# Reading a nanobody interface with EthD

Our starting design is a nanobody (VHH) that sits against the ethyl tert-butyl ether degradation protein EthD, from Gammaproteobacteria, using its CDR1 and CDR3 loops.

Target sequence: MVYARTAFFQGTLTAPERQEFQDYMRAEVVPILQTFPGMQTLQLNFPEVIDPAGPQDLLLMMQHTYADQAAMDAALASERRTLSMHATNKILDKLAILVYHVNFQREALEPSLAK

Starting nanobody: QVQLVESGGGLVQAGGSLRLSCAVSGRISRLNAMGWFRQAPGKEREFVATITWGGTITLYADSVKGRFTISRDTAKNMVFLQMNSLKIEDTALYYCAVTRWGDFSDLDSAEFYSYWGQGTQVTVSS

Backbone model:
């Protein structure tokens, strides 16, 4: 079963600060993440519209996937994960951004072809 | 910038109690958790306890479970460590620390905390 590790970044940023955050993540953090052992995919999801009931301070949902829990656990124990955490903390502290993680068991289902 | 100031350390006999306090100030928005760590001479800092910034989810080192209680006063931006049944091996410099990094499996490791106090000494005598 595919496992997905997802990071939710939250903070109240000005437009320039939001651009700084996005640029930093792409330039300094993503290249490290791309070196995680066993990672199958990596996605950065930047919110465009958040419903009034949703978290208005959501900045990014970042997800990476693994073939199984053992593969994910190995990646999270690697030196690459520690390096990415240290790089990420620099922007979190600079801009007062909170991150939390959710690990998902992933079901990938095919869409139905309507008739 | 976040500033942390610990207080409440001191000399206490084995079996006694102390309550440590940590006052948190500065840019405190979007903090995720606060923890207590301790360092004995010649040893690495070790995890003691952590509490979420919202106040009710806690994690303890096995060596202190049942004896120490972490709590938070959200109105005063303070975190407390109630230490009961103190042992000689609890002697250490106690640090409070905060993080914006939210991963439950990481909150017992000092490297995931960004801001640290200067520490308060706890000395347990026989």
């Amino acid at each position: 079963m595919v496992y997905a590790r997802t990071a939710f970044f939250q903070g109240t940023l000005t437009a320039p600060e939001r651009q700084e955050f996005q640029d930093y993540m792409r330039a300094e953090v993503v290249p490290i993440l791309q070196t995680f052992p066993g990672m199958q995919t990596l996605q950065l999801n930047f919110p465009e519209v958040i419903d009034p009931a949703g978290p208005q301070d959501l900045l990014l949902m970042m997800q990476h996937t693994y073939a199984d829990q053992a593969a994910m656990d190995a990646a999270l124990a690697s030196e690459r994960r520690t390096l990415s955490m240290h790089a990420t903390n620099k922007i979190l502290d600079k801009l007062a951004i909170l991150v939390y993680h959710v690990n998902f068991q992933r079901e990938a289902l095919e869409p139905s072809l309507a008739k | 910038q976040v500033q942390l100031v610990e207080s409440g350390g001191g000399l206490v006999q084995a079996g006694g109690s102390l309550r440590l306090s940590c006052a948190v100030s500065g840019r405190i928005s979007r903090l995720n958790a606060m923890g207590w760590f301790r360092q004995a001479p010649g040893k690495e800092r070790e995890f003691v306890a952590t509490i979420t910034w919202g106040g009710t989810i806690t994690l303890y080192a096995d060596s202190v479970k049942g004896r120490f209680t972490i709590s938070r006063d959200t109105a005063k931006n303070m975190v407390f460590l109630q230490m009961n049944s103190l042992k000689i091996e609890d002697t250490a410099l106690y640090y409070c620390a905060v993080t914006r990094w939210g991963d439950f499996s990481d909150l017992d490791s000092a490297e995931f905390y960004s801001y640290w106090g200067q520490g308060t000494q706890v000395t347990v005598s026989s």

Numbering runs sequentially along each chain, without an antibody scheme. In CDR1, R27, R30 and N32 meet the target around T12, D57 and K94 to V99. In CDR3, R100, W101 and G102 lie along the target strand containing V99 and H101, while other side chains reach its helical residues R81, M85 and D93.

All structures and binding effects here are model predictions, and none is an experimental finding. Each step mutates the baseline, meaning the best design so far, and is compared with it.

## Step 1: N32Y

Is the N32Y variant predicted to bind the target more strongly?

Prediction: Yes, it appears to bind much more strongly.

In CDR1, N32 rests on the target's L98 and hydrogen-bonds to its V99 backbone. Tyrosine gives up the bond but keeps the L98 contact. An aromatic ring probably covers that hydrophobic side chain better than a small amide does. N32Y enters the baseline.

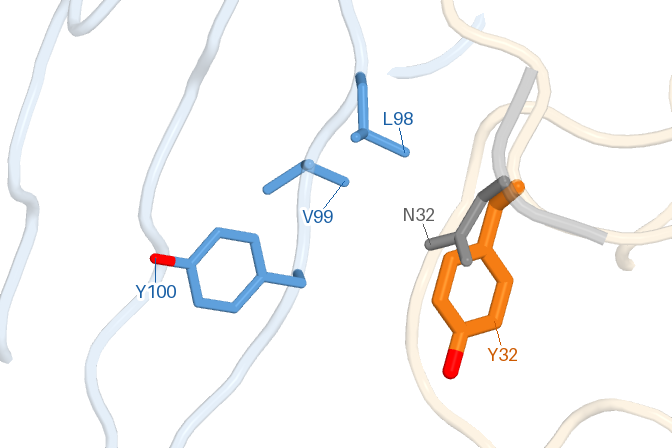
N32Y beside target L98, V99 and Y100, with the old side chain gray, the new one orange and target residues blue. These views use one predicted model apiece and draw its polar contacts as dashes; some don't hold up in repeat predictions, and the text doesn't count them.

## Step 2: D103N

Is binding better after D103N, or not?

Prediction: Not better. It is worse.

D103 in CDR3 forms salt bridges with the target's R5 and R81. Asparagine has a similar shape but no charge, and retains only a hydrogen bond to R5. These arginines seem to need a negative partner, so D103 stays.

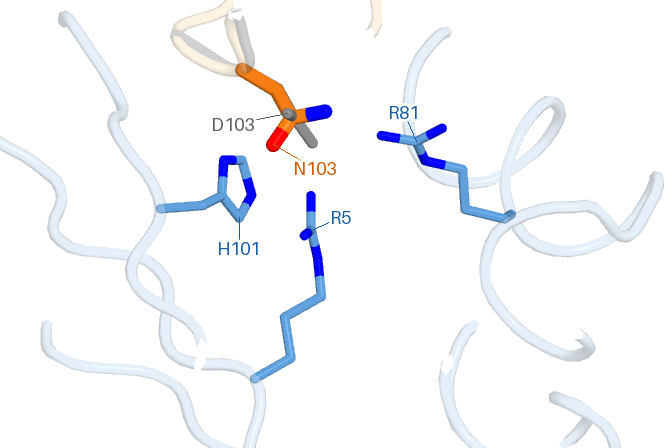
D103N with target R5, R81 and H101.

## Step 3: G102T

What does G102T do to binding?

Prediction: It severely impairs binding.

The binder's G102 pairs backbone to backbone with target V99 and H101. Threonine adds contacts with target V99 and Y100, but loses the backbone-to-backbone bond to H101. A branched side chain may fit poorly where the chains run so close. We keep glycine.

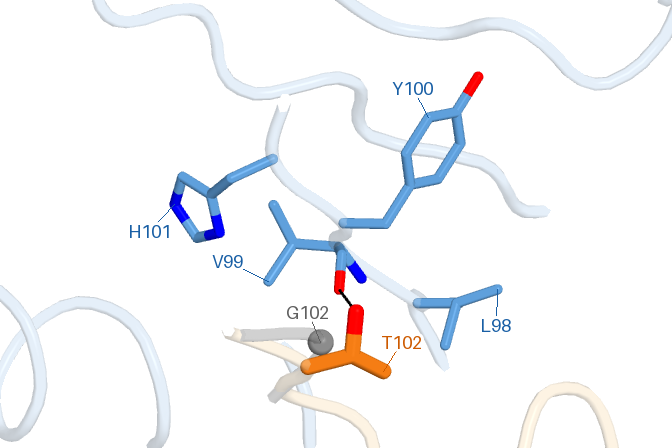
G102T against target L98, V99, Y100 and H101.

## Step 4: R30K+Y115R

Is the R30K+Y115R variant expected to bind more strongly?

Prediction: Yes, it appears to be the stronger binder.

In CDR1, lysine preserves R30's salt bridge to target D57 and its packing, dropping a hydrogen bond to T12 and reaching Q10. In CDR3, Y115 only lies against target D93, whereas arginine also pairs with its charge. The binder's R27 gains a salt bridge to target E17, and its S114 loses a hydrogen bond to D93. Better charge pairing may explain the gain, but we cannot credit either mutation alone. Both join the baseline.

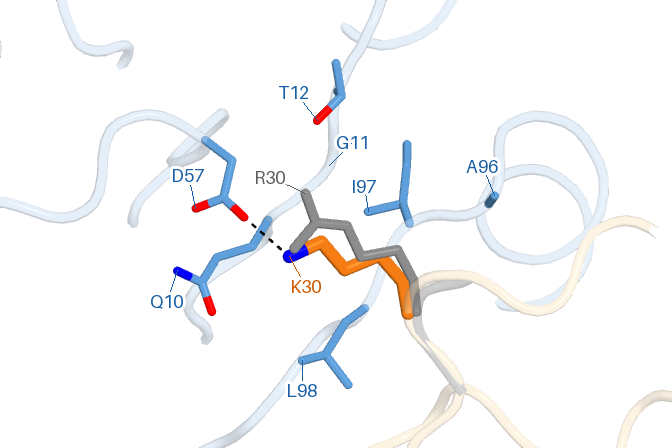
R30K among target Q10, G11, T12, D57, A96, I97 and L98.

## Step 5: S29N+F112L

Does binding improve with S29N+F112L?

Prediction: No, it is about the same.

CDR1 position 29 only grazes target A96, before and after. In CDR3, F112 packs against target M85, while the smaller leucine just brushes M85 and N89. The binder's S114 settles against N89, perhaps offsetting the looser fit. The baseline stands.

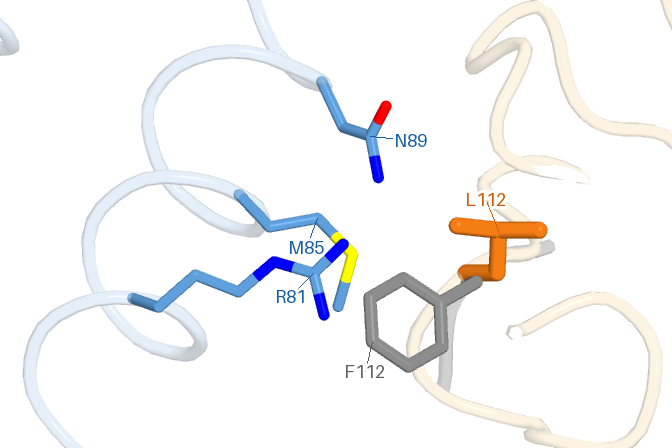
F112L near target R81, M85 and N89.

## Step 6: W101Y

How does W101Y affect binding?

Prediction: It leaves binding essentially unchanged.

The binder's W101 lies between the target's helix (M85, T88) and strand (V99, H101). Tyrosine keeps those contacts and adds L92. Either aromatic side chain seems able to fill this space, and with no clear gain we retain tryptophan.

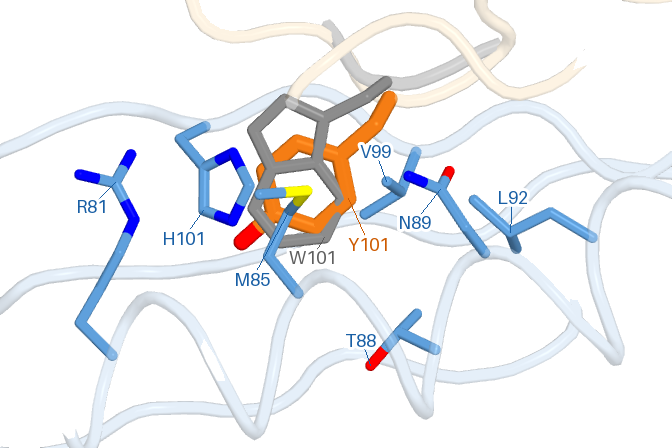
W101Y with target R81, M85, T88, N89, L92, V99 and H101.

## Step 7: E111D

Is the E111D variant predicted to bind more tightly?

Prediction: No, it appears comparable.

E111 in CDR3 skims the target helix at T82, M85, H86 and N89. The shorter aspartate keeps the charge and no longer reaches T82. Such light contact probably leaves little to lose. E111 remains.

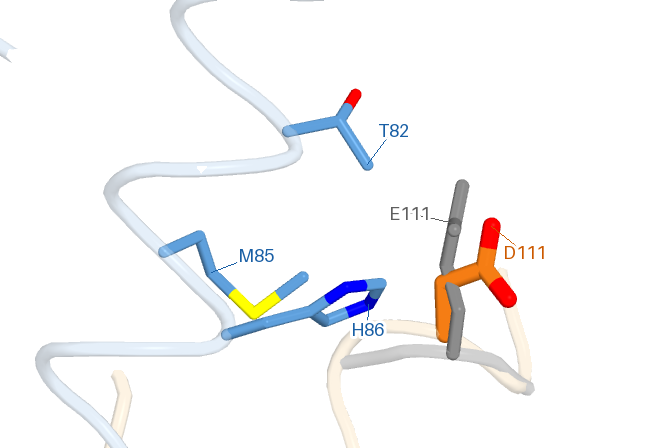
E111D beside target T82, M85 and H86.

## Step 8: F112E

Is binding better after F112E, or not?

Prediction: No, it is worse.

Like phenylalanine, glutamate touches target M85, and it adds a salt bridge to R81. Meanwhile the binder's K30 loses target Q10 and G11, and its R27 trades a backbone partner, K94, for T12. Since leucine was tolerated in step 5, a charge beside the nonpolar M85 may cost more than the bridge repays. We keep F112.

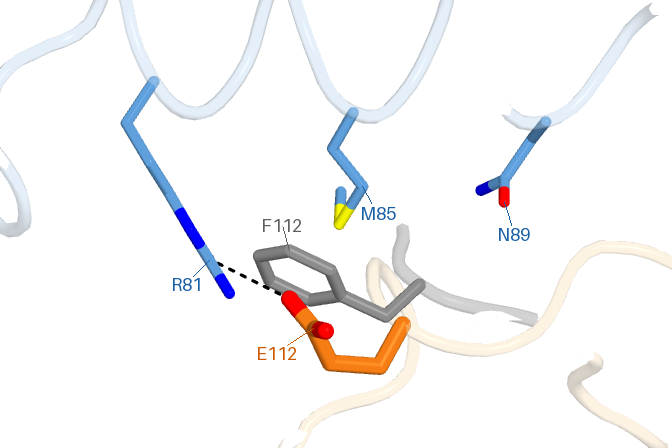
F112E with target R81, M85 and N89.

## Step 9: R100P

What does R100P do to binding?

Prediction: It weakens binding sharply.

The binder's R100 packs along target L92, A96 and I97, forms a salt bridge with D93, and pairs with the V99 backbone. Proline retains only the L92 contact and backbone pairing. The loss of both reach and charge is a likely cause, and the rigid ring may also strain CDR3. R100 stays.

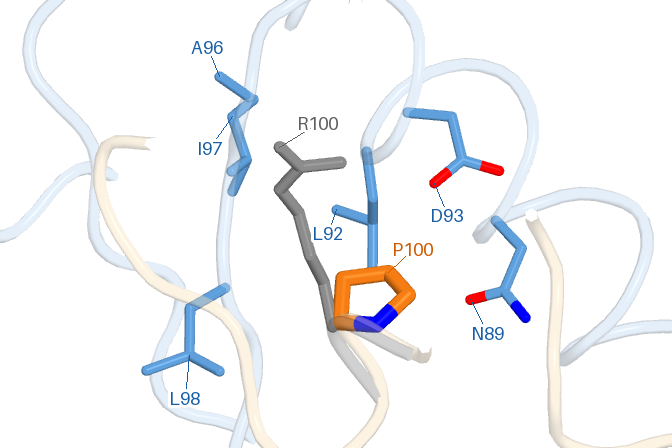
R100P near target N89, L92, D93, A96, I97 and L98.

## Step 10: R27F+R100P

Is the R27F+R100P variant predicted to bind more strongly?

Prediction: No, it appears to bind far more weakly.

In the baseline, R27 pairs with target E17, hydrogen-bonds to the K94 and L95 backbone, and rests on L95 and A96. Phenylalanine cannot make those polar bonds, and proline again removes the binder's charge facing target D93. No reliable arrangement of the complex emerges, so the new contacts are unknown. R100P is already damaging alone, leaving R27F's share uncertain. We take neither.

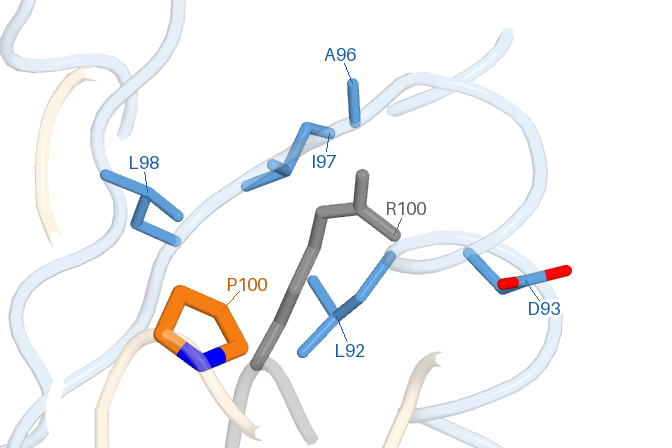
R100P with target L92, D93, A96, I97 and L98.

## Step 11: G102L+F112N

Does binding get better with G102L+F112N?

Prediction: No, it gets much worse.

Leucine at binder position 102 presses against target L98 and Y100, and glycine's hydrogen bonds to H101 disappear. Asparagine at 112 makes only glancing contact with target M85, which the phenylalanine covered. Crowding at the strand and lost hydrophobic packing could both contribute, but this step cannot separate them. The baseline is unchanged.

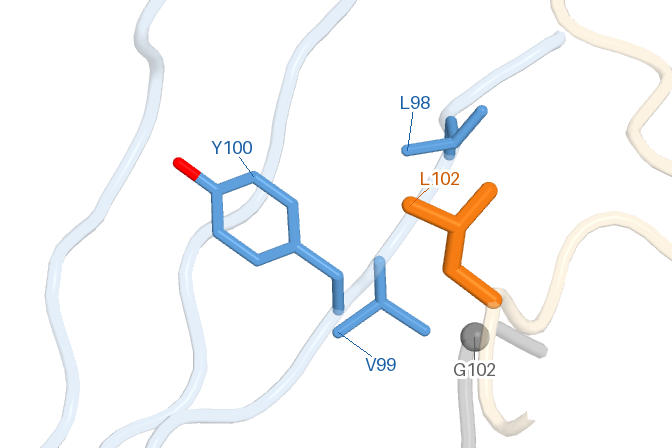
G102L beside target L98, V99 and Y100.

## Step 12: R100P+W101D

What effect does R100P+W101D have on binding?

Prediction: It greatly impairs binding.

The pair removes the arginine facing target D93 and replaces the ring between target M85 and V99 with a small acid. The complex cannot be modelled with confidence, so we have no new contacts to read. Aspartate looks ill suited to that largely nonpolar site, but R100P alone could explain a large loss. Neither is kept.

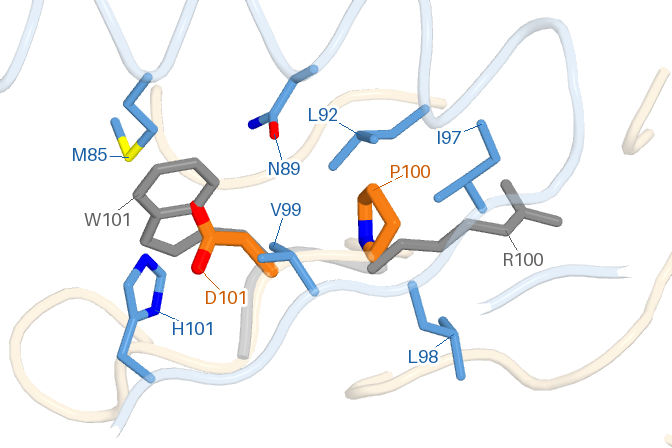
R100P+W101D with target M85, N89, L92, I97, L98, V99 and H101.

## Step 13: G102L

Is the variant with G102L alone expected to bind more strongly?

Prediction: No, it appears to bind more weakly.

This time leucine preserves glycine's backbone bonds to target V99 and H101 and adds packing on Y100. However, CDR1 loses contacts with target K94, I97 and L98. As with threonine, added bulk may shift how the binder sits, even when the local bonds survive. The milder loss than in step 11 suggests that F112N contributed there. G102 stays.

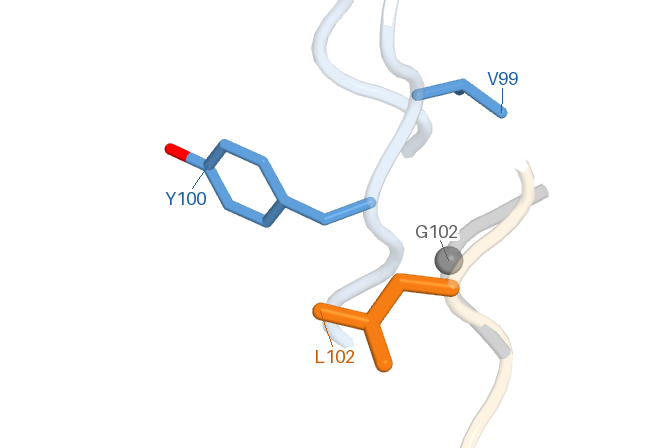
G102L next to target V99 and Y100.

## Step 14: Y32G+W101F

Is binding better after Y32G+W101F, or not?

Prediction: It is worse.

Glycine at binder position 32 gives up nearly all of tyrosine's contact with target L98. Phenylalanine at 101 keeps target M85, T88 and V99 and gains N89 and L92, but leaves H101. The binder's G102 also loses its bonds to H101, and its D103 loses the bridge to target R5. Step 1 makes the missing tyrosine a plausible cause, although neither mutation is isolated. We adopt neither.

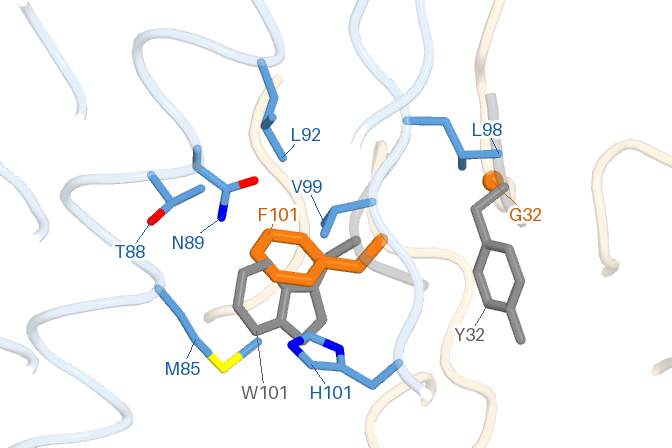
Y32G+W101F with target M85, T88, N89, L92, L98, V99 and H101.

## Step 15: S29N

What does S29N do to binding on its own?

Prediction: It leaves binding much as it was.

Serine and asparagine both make only faint contact with target A96, so this CDR1 position seems peripheral. Read alongside step 5, the result suggests that F112L is also roughly neutral. We keep S29.

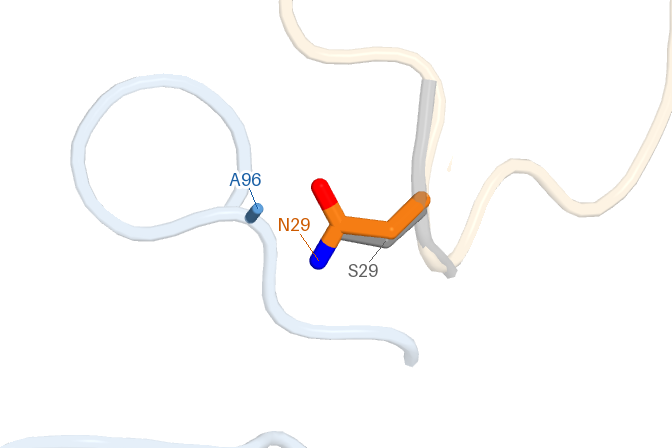
S29N near target A96.

## Step 16: S105D

Is the S105D variant predicted to bind the target more strongly?

Prediction: Yes, it appears to bind more strongly.

Neither serine nor aspartate at this CDR3 position has a lasting target contact. Elsewhere, the binder's D103 gains packing on target H101 and its F112 on R81. Its R27 switches from the target's K94 backbone to T12, and its G102 loses backbone pairing with H101. These shifts do not clearly explain the gain. The extra charge might adjust the loop or complement the target's R5 and R81 from a distance. S105D enters the baseline.

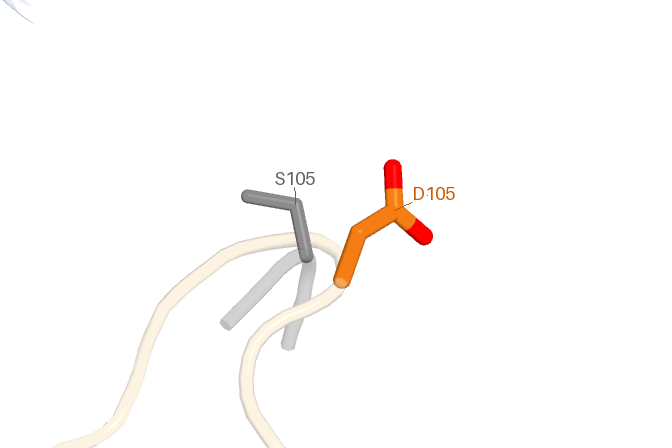
S105D, with no target residue close enough to be drawn.

## Step 17: R100L

Does R100L make binding better, or not?

Prediction: It makes binding far worse.

Leucine preserves arginine's packing on target L92, A96 and I97 and the backbone bond to V99. The salt bridge to D93 disappears, along with some CDR1 contacts. Proline and leucine both lack that bridge, which points to the positive charge as essential here, even with the binder's R115 also facing D93. R100 stays.

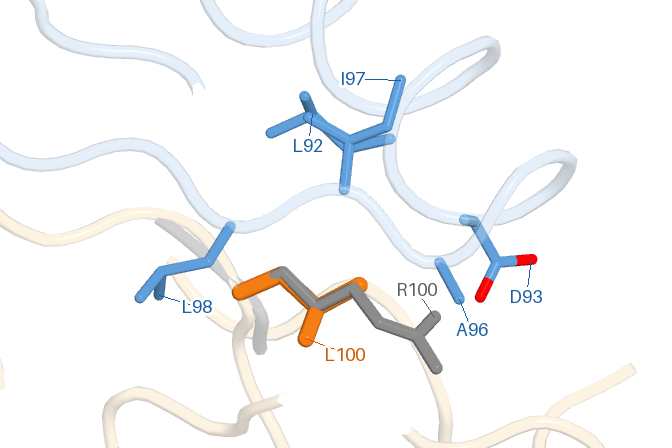
R100L among target L92, D93, A96, I97 and L98.

## Step 18: D106L

How does D106L change binding?

Prediction: It leaves binding about the same.

D106 in CDR3 forms a salt bridge with target R81, which leucine only brushes. Giving up the bridge costs little, perhaps because the binder's D103 still pairs with that arginine. The baseline keeps D106.

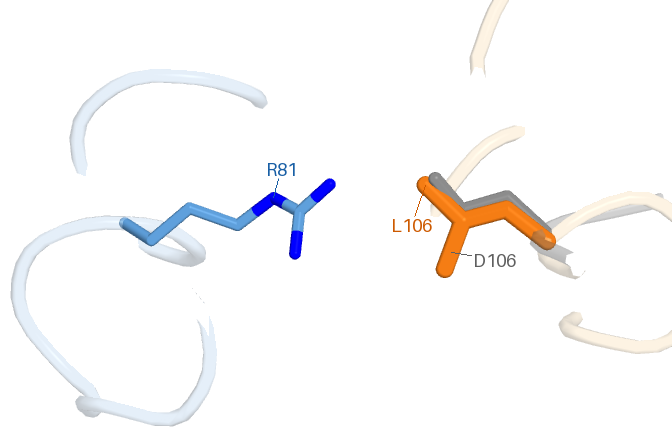
D106L beside target R81.

## What the predictions favor

The best design carries R30K+N32Y+S105D+Y115R. It is predicted to bind far better than the start, with a confidently modelled interface.

Final nanobody: QVQLVESGGGLVQAGGSLRLSCAVSGRISKLYAMGWFRQAPGKEREFVATITWGGTITLYADSVKGRFTISRDTAKNMVFLQMNSLKIEDTALYYCAVTRWGDFDDLDSAEFYSRWGQGTQVTVSS

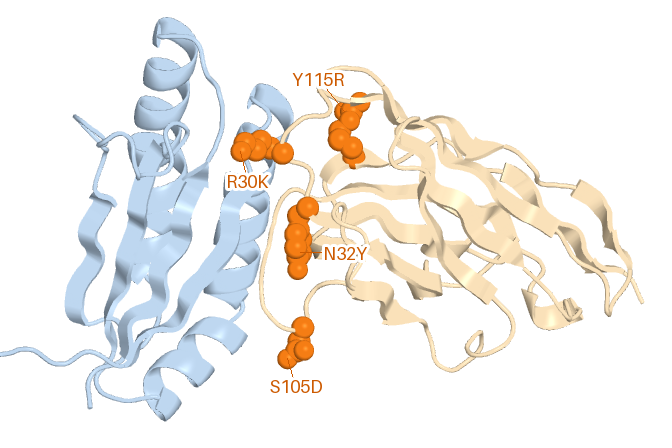
The whole final complex, with the target pale blue, the binder pale orange and side chains that differ from the start as orange spheres.

The predictions favor a CDR3 that lies closely along the target's V99 to H101 strand. Binder position 100 wants arginine facing target D93, and 102 wants glycine. Position 103 wants an acid for target R5 and R81. At 101, tryptophan or tyrosine fills the space between target M85 and V99, while 112 suits a hydrophobic side chain beside M85.

In CDR1, tyrosine at 32 over target L98 gives the largest predicted gain. K30 and R115, facing target D57 and D93, are favored as a pair. R27 reaches target E17, though its contribution is never isolated. Aspartate at binder position 105 helps without a steady contact, and positions 29, 106 and 111 tolerate the substitutions tried.

The changes to avoid are removing the binder's charge at 100 or 103, adding bulk at 102, and placing an acid at 112. Salt bridges have to be judged in their setting: in these models, losing the one at 100 accompanies a large drop, losing the one at 106 hardly matters, and gaining one at 112 comes with weaker binding.